The target is the mitochondrial 10 kDa heat shock protein of bilaterian animals, the co-chaperonin that partners Hsp60. The site considered here combines a stretch near its N-terminus with several strands and adjoining loops, and it presents both nonpolar and charged side chains. The binder is a helical miniprotein of 69 residues that faces this site mainly with its first and third helices.

Target sequence: MAGQAFRKFLPLFDRVLVERSAAETVTKGGIMLPEKSQGKVLQATVVAVGSGSKGKTGEIQPVSVKVGDKVLLPEYGGTKVVLDDKDYFLFRDGDILGKYVD

Starting binder sequence: SKEMYQRYLRGLREEIIGQLEVVIRETQDPDLRREAEEMLAIVEANPNFDEQGTDEHIARLLEIFERGR

A model of the two together, with the target as the first chain:
């Protein structure tokens, strides 16, 4: 029942909010990525993105990923965010290692 | 341009303040109200919060605004 001014808040600057794929077992079923880094699940789905960072001439430089992208996260870093009793993580766009295409 | 980016940042800070004030006014959860009041004080104390807010500050805002829906 929030008023019209109460809108979904997005990460500021070049921040990207992700949800790790920890619910899926990363098994050897045909998609065995060598990123079995010490048993951690480093795959995630982008759930929100900031508007970007300041470019060298003051323009907004958009982030490199978009909502729905699957990404590979670094082993360290990120800031935990708990929304609706679910864990999400906040990363800077430049710290994300890559995104899966197709 | 630099001036458009600065206006954009000032607009975001004003929006954050407004939404925090709505949470403070409307929530029935005293813990959420306290957290929102704390963040409001932080944002108001820093006129450049949009640029200088830390990852932890942004995480707290995301949590406050989601809980205050």
């Amino acid at each position: 029942m929030a008023g019209q001014a109460f809108r979904k808040f997005l990460p500021l600057f070049d921040r990207v909010l992700v949800e790790r794929s920890a619910a899926e077992t990363v098994t050897k079923g045909g998609i065995m990525l060598p990123e079995k880094s010490q048993g951690k699940v480093l795959q995630a789905t982008v759930v929100a993105v900031g508007s970007g960072s300041k470019g060298k001439t003051g323009e907004i430089q958009p982030v490199s990923v978009k909502v729905g992208d699957k990404v590979l996260l670094p082993e360290y870093g990120g800031t935990k965010v708990v929304l609706d009793d679910k864990d999400y993580f906040l990363f800077r766009d430049g710290d994300i290692l890559g995104k899966y295409v197709d | 341009s630099k001036e458009m980016y600065q206006r954009y940042l000032r607009g975001l800070r004003e929006e954050i303040i407004g939404q925090l004030e709505v949470v403070i006014r409307e929530t029935q959860d005293p813990d959420l109200r306290r957290e929102a009041e704390e963040m409001l004080a932080i944002v108001e104390a820093n006129p450049n919060f949009d640029e200088q807010g830390t990852d932890e500050h942004i995480a707290r805002l995301l949590e406050i605004f989601e809980r205050g829906r």

All structures and effects described here come from computational prediction, and none has been measured. Each candidate is made from, and compared with, the working design, meaning the highest-ranked sequence up to that point. Replacements always refer to the binder.

## Candidate 1: K2E and R69Q

With K2E and R69Q, the binder ranks better than the starting sequence. In helix 1, K2 only grazes target T57 and G58, whereas E2 forms a salt bridge with target K54. At the C-terminus, R69 has no lasting contact and Q69 just brushes target R7. Binder L12 and E15 also gain packing against target F13 and F9, respectively. The new charge pair is a plausible cause, although the two replacements are not tested separately. Both enter the working design.

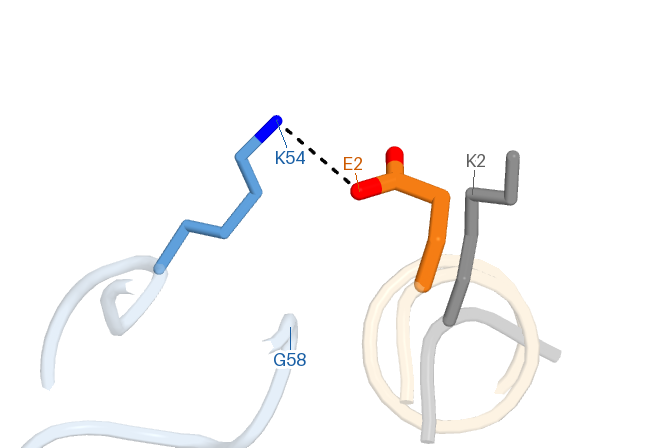
K2E beside target K54 and G58, with the old side chain in gray, the new one in orange and target residues in blue. Here and below, any dashes link polar atoms that lie close in one sampled model; some don't hold up in repeat predictions, and the text doesn't count them.

## Candidate 2: D55W and E63L

The pair D55W and E63L is predicted to impair binding severely. In helix 3 of the working design, D55 forms salt bridges with target R15 and R92, while E63 lies against target V81 and hydrogen bonds to the backbone of V82. The variant cannot be placed reliably on the target. Neither new side chain carries a charge, so losing the aspartate's pairing with the arginines is a reasonable suspect.

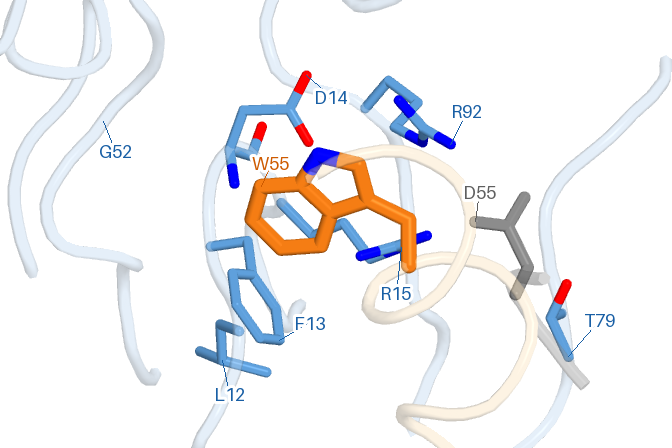
D55W laid onto the earlier design's pose, near target R15, T79 and R92.

## Candidate 3: S1Y and Y8F

Combining S1Y with Y8F makes the design far less likely to bind, by the model. Binder S1 shares a backbone hydrogen bond with target T57, and Y8 in helix 1 rests on target S51 and I60 while hydrogen bonding to S51. Phenylalanine keeps the ring but lacks the hydroxyl, and tyrosine adds bulk at the N-terminus. Either could matter, and the variant yields no dependable structure of the complex to decide between them.

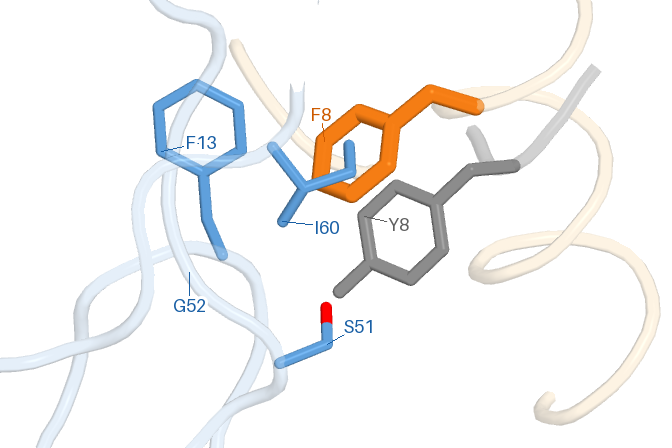
Y8F among target F13, S51, G52 and I60.

## Candidate 4: I58Q and E63R

This candidate carries I58Q and E63R and ranks far worse. In helix 3, I58 sits against target F13, R15 and L90, and E63 meets target V81 and V82. The variant's position on the target is uncertain. A polar amide may be a poor substitute for isoleucine in largely nonpolar surroundings, but the charge reversal at position 63 could also contribute.

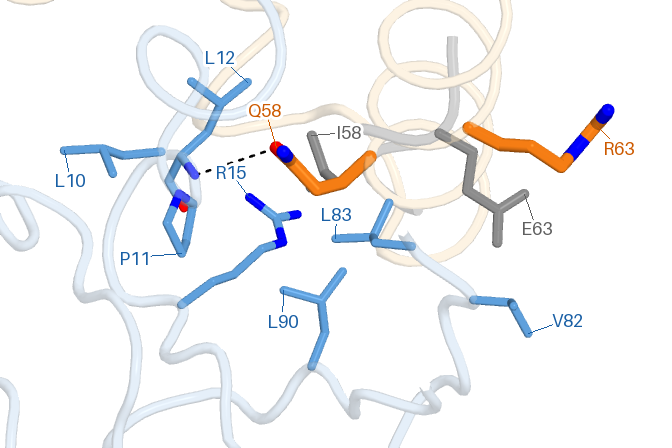
I58Q and E63R, with target residues including L12, R15, V82 and L90.

## Candidate 5: I58Y and E66F

When I58Y and E66F are introduced together, the modelled interaction gets stronger. Near the end of helix 3, E66 touches target L83 but holds its negative charge close to target D84. F66 removes that like-charge pairing and packs against target A5, F6, L83 and D84. Y58 keeps the isoleucine's contact with target R15 and exchanges target F13 and L90 for L12.

Elsewhere, binder Y8 and Q19 gain hydrogen bonds to the target backbone at G52 and F9, respectively. Relief of repulsion and broader packing probably help, though neither replacement can take sole credit. Both are carried forward.

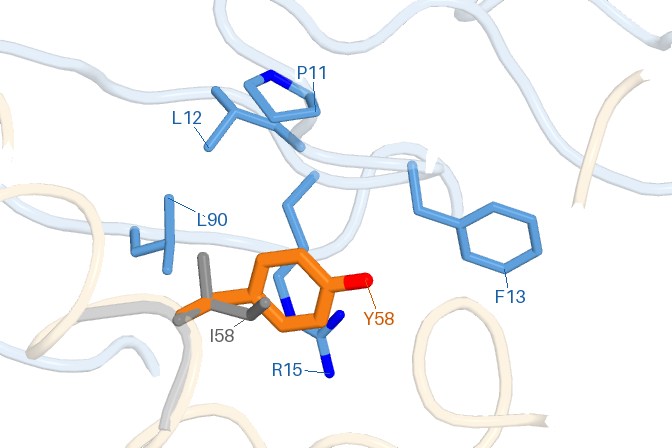
I58Y beside target P11, L12, F13, R15 and L90.

## Candidate 6: D55L and F66I

D55L with F66I greatly weakens the modelled interaction. Leucine is close to aspartate in size but cannot form its salt bridges with target R15 and R92. Isoleucine offers less surface than the phenylalanine that spans target A5, F6, L83 and D84. No trustworthy bound arrangement emerges, so the cost of each loss can only be inferred from the working design.

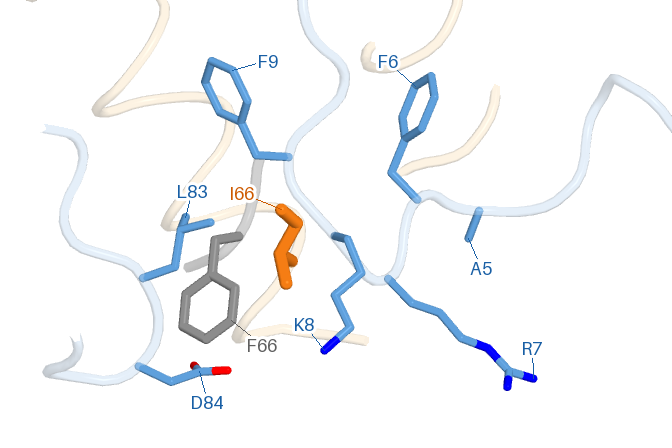
F66I near target A5, F6, L83 and D84.

## Candidate 7: E63V

On its own, E63V leaves the ranking about where it was. The glutamate lies against target V81, while valine makes only glancing contact with target V81, V82 and L83. Glutamate therefore seems dispensable here. This hints that positions 55 and 58 matter more in candidates 2 and 4, although leucine and arginine at 63 need not behave like valine. The working design keeps E63.

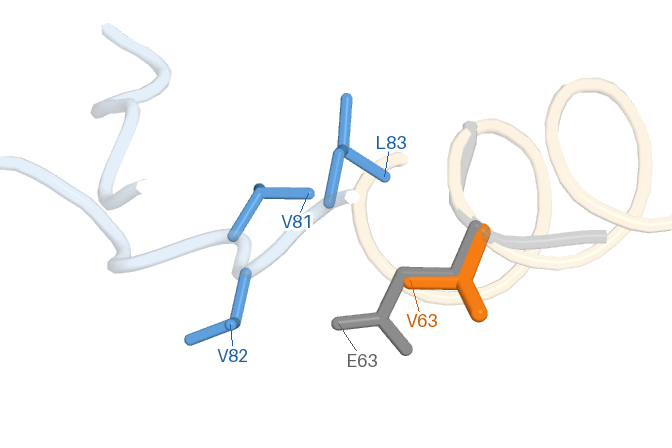
E63V alongside target V81, V82 and L83.

## Candidate 8: D50V

The single replacement D50V is predicted to improve binding. In the loop before helix 3, D50 scarcely reaches target F13, whereas V50 packs against it. A small hydrocarbon side chain probably suits the aromatic ring better than a carboxylate, which is costly to withdraw from water. V50 joins the working design.

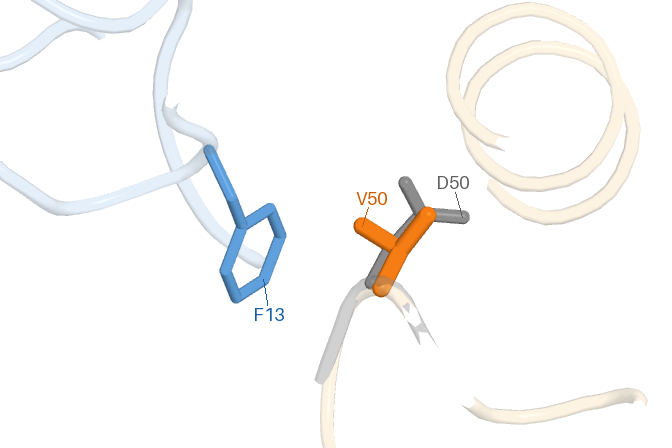
D50V next to target F13.

## Candidate 9: L12R and Q69R

With L12R and Q69R, the design is less likely to bind, by the model. Binder L12, in helix 1, packs against target F9 and F13. Arginine gives up both contacts and merely skims target P11 and S51, and binder L9 loses its contact with F13 as well. At the C-terminus, R69 trades a faint touch on target Q4 and A5 for a salt bridge with D84. The new charge pair apparently fails to make up for the lost nonpolar packing, and neither replacement is kept.

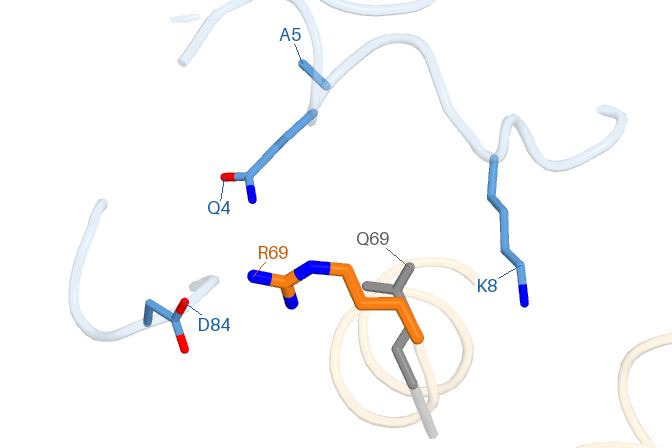
Q69R with target Q4, A5, K8 and D84.

## Candidate 10: T54S and Y58Q

The variant bearing T54S and Y58Q ranks much worse. At loop position 54, threonine and serine alike have only marginal contact with target R15. Y58 lies on target L12 and R15, and Q58 keeps these while adding target P11 and L90 and a hydrogen bond to the L12 backbone.

However, the binder shifts on the target, and its Y8 loses both packing and hydrogen bonding at target G52. That displacement may outweigh the local gains. Both candidates containing Q58 fare badly, though each carries a second replacement.

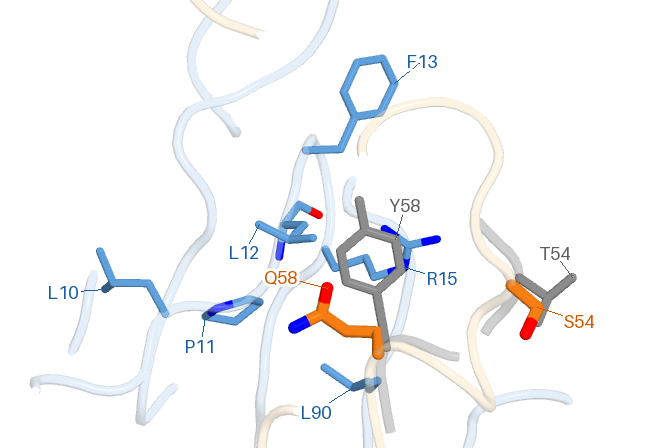
Y58Q and T54S near target P11, L12, R15 and L90.

## Candidate 11: Y8A

Y8A alone is predicted to impair binding sharply. The tyrosine packs against target F13, S51, G52 and I60 and hydrogen bonds to the G52 backbone. Alanine retains only the contact with I60. The loss can be assigned to this one position, and it suggests that the large ring and its polar tip are valuable for joining the target's F13 loop and the segment around G52 in one interface.

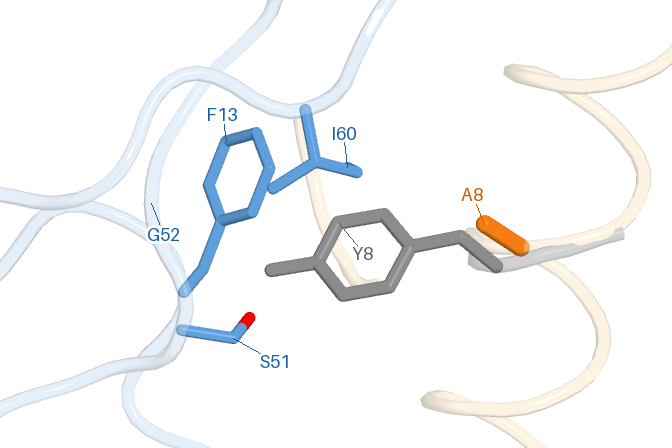
Y8A surrounded by target F13, S51, G52 and I60.

## Candidate 12: I16V

After I16V, the modelled interaction is essentially unchanged. Either side chain at this helix 1 position rests on target P11, so the extra carbon of isoleucine appears to add little. I16 stays in the working design.

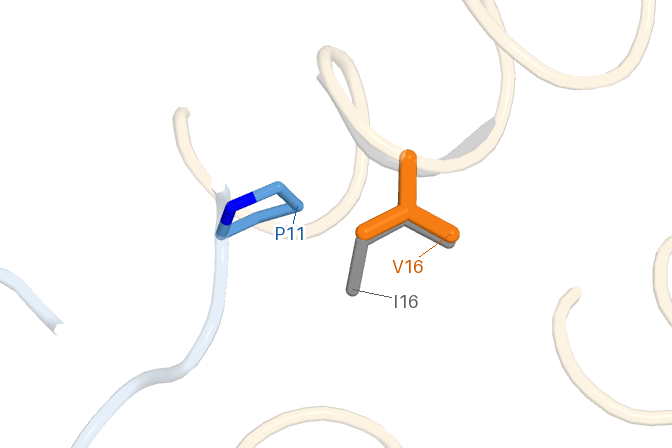
I16V beside target P11.

## Candidate 13: V22E

V22E ranks about level with the working design. The valine in helix 1 has no persistent contact with the target, while glutamate forms a salt bridge with target K8. The added contact brings no evident benefit, perhaps because water competes well for charges at the edge of an interface. The replacement is not adopted.

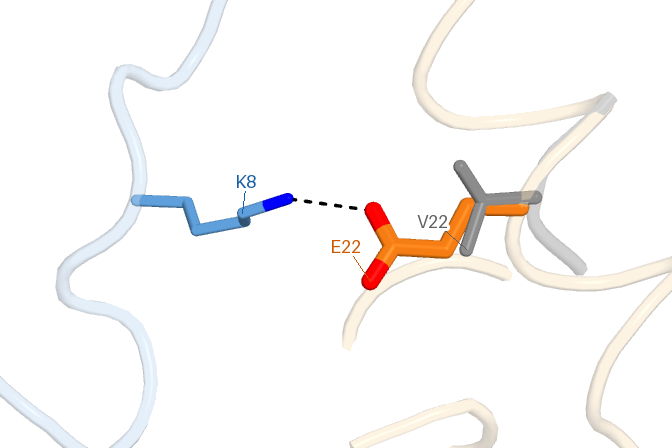
V22E beside target K8.

## Candidate 14: V50I and D55Y

Together, V50I and D55Y make the modelled interaction much weaker. I50 preserves the valine's packing on target F13 and adds a backbone hydrogen bond to target R15. Y55 spreads across target G78, T79, L90, F91 and R92, hydrogen bonding to the R92 backbone and to target D95. It lacks the salt bridge that D55 makes with R15, however, and the broader contact seems unable to compensate. An effect of I50 cannot be excluded.

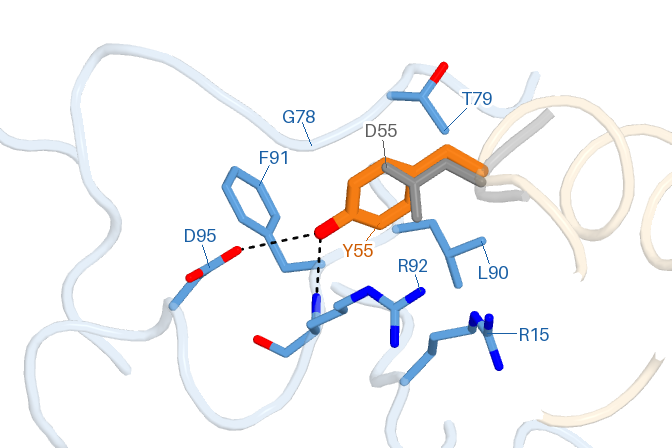
D55Y among target R15, T79, L90, R92 and D95.

## Candidate 15: D55Y and Q69Y

Pairing D55Y with Q69Y leaves the design far less likely to bind, by the model. Y69 lies against target K8, where glutamine only brushed Q4 and A5. Y55 makes the same contacts as in the previous candidate, again without the salt bridge to target R15. Binder L62 and E63 also lose packing on target L17 and V81, respectively. Similar results with different accompanying replacements point to the removal of D55 as the likely common cause.

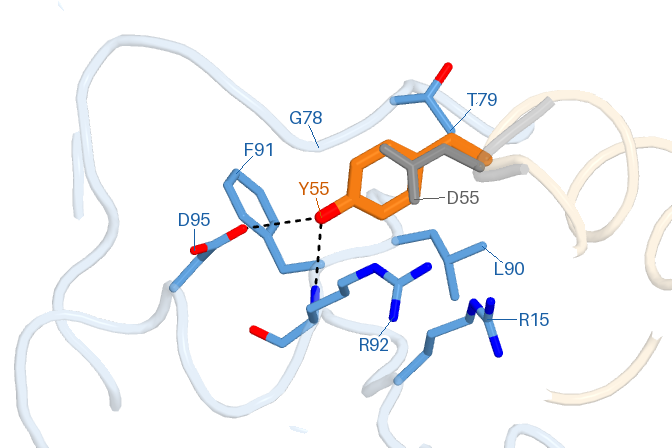
D55Y with target R15, G78, T79, F91 and R92 nearby.

## Candidate 16: Y8L and F65Y

The combination of Y8L and F65Y ranks far below the working design. L8 still reaches target S51 and I60, but loses the tyrosine's contacts with F13 and G52, including the hydrogen bond. In helix 3, F65 rests on target P11, whereas Y65 lies against target K8 and L10. In light of Y8A, position 8 could account for much of the decline, suggesting that hydrophobic character alone is insufficient there.

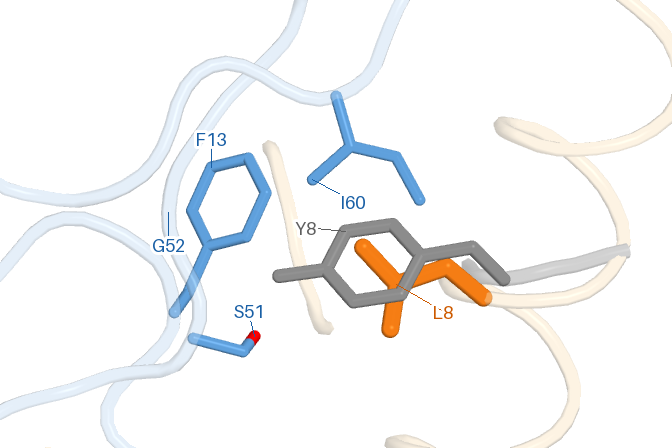
Y8L near target F13, S51, G52 and I60.

## Candidate 17: Y5Q and Y8L

Y5Q with Y8L is predicted to impair binding greatly. In the working design, Y5 packs along target S53 and K54 and hydrogen bonds to the K54 backbone, one helical turn from Y8. Neither Q5 nor L8 holds a stable contact with the target, and the salt bridge from binder E2 to K54 disappears too. Removing both rings appears to loosen the start of helix 1 from the target. The working design is unchanged.

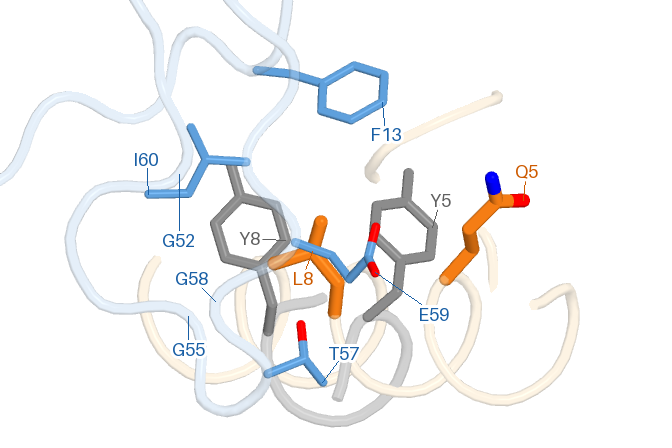
Y5Q and Y8L, with target residues including F13, G52, T57 and I60.

## The resulting design and the target's preferences

The best design overall is candidate 8, which carries K2E, D50V, I58Y, E66F and R69Q. It ranks far better than the start, and its interface is predicted with confidence.

Final binder sequence: SEEMYQRYLRGLREEIIGQLEVVIRETQDPDLRREAEEMLAIVEANPNFVEQGTDEHYARLLEIFFRGQ

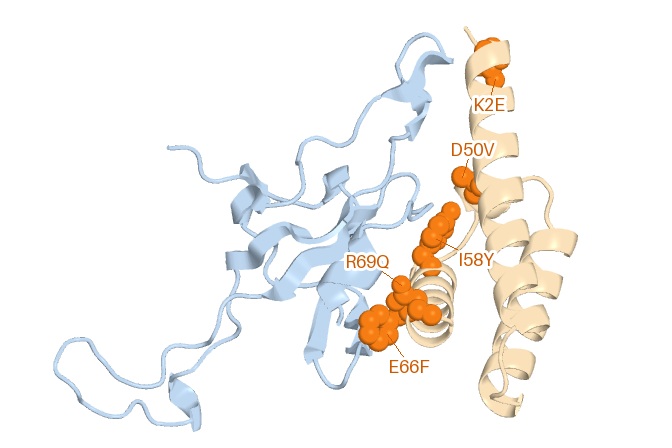
The whole final complex, with the target in pale blue, the binder in pale orange and side chains that differ from the start as orange spheres.

The predictions favor a binder that covers the target loop from F9 to F13 with nonpolar side chains. Binder L9, L12 and V50 gather on target F13, while binder I16 and F65 meet target P11. Tyrosine is preferred at binder position 8, where it supplies both ring packing and a hydrogen bond to the target backbone. Binder Y5 and E2 extend this surface to target K54, although their support comes from paired replacements.

On helix 3, the predictions favor aspartate at 55 opposite target R15. Every candidate that replaces it ranks far worse, though none changes it alone. Aromatic residues at 58 and 66 are favored as a pair, and between them binder L62 packs against target L12, L17, V81 and L90. Binder positions 16, 22 and 63 tolerate the single replacements tried.

The changes to avoid, by the model, are removing the tyrosine at 8 and putting bulky neutral residues at 55, and probably also placing glutamine at 58, arginine at 12 or an acid beside target D84. Added contacts are not in themselves predicted to strengthen binding, especially when an existing charge pair or aromatic contact is given up for them.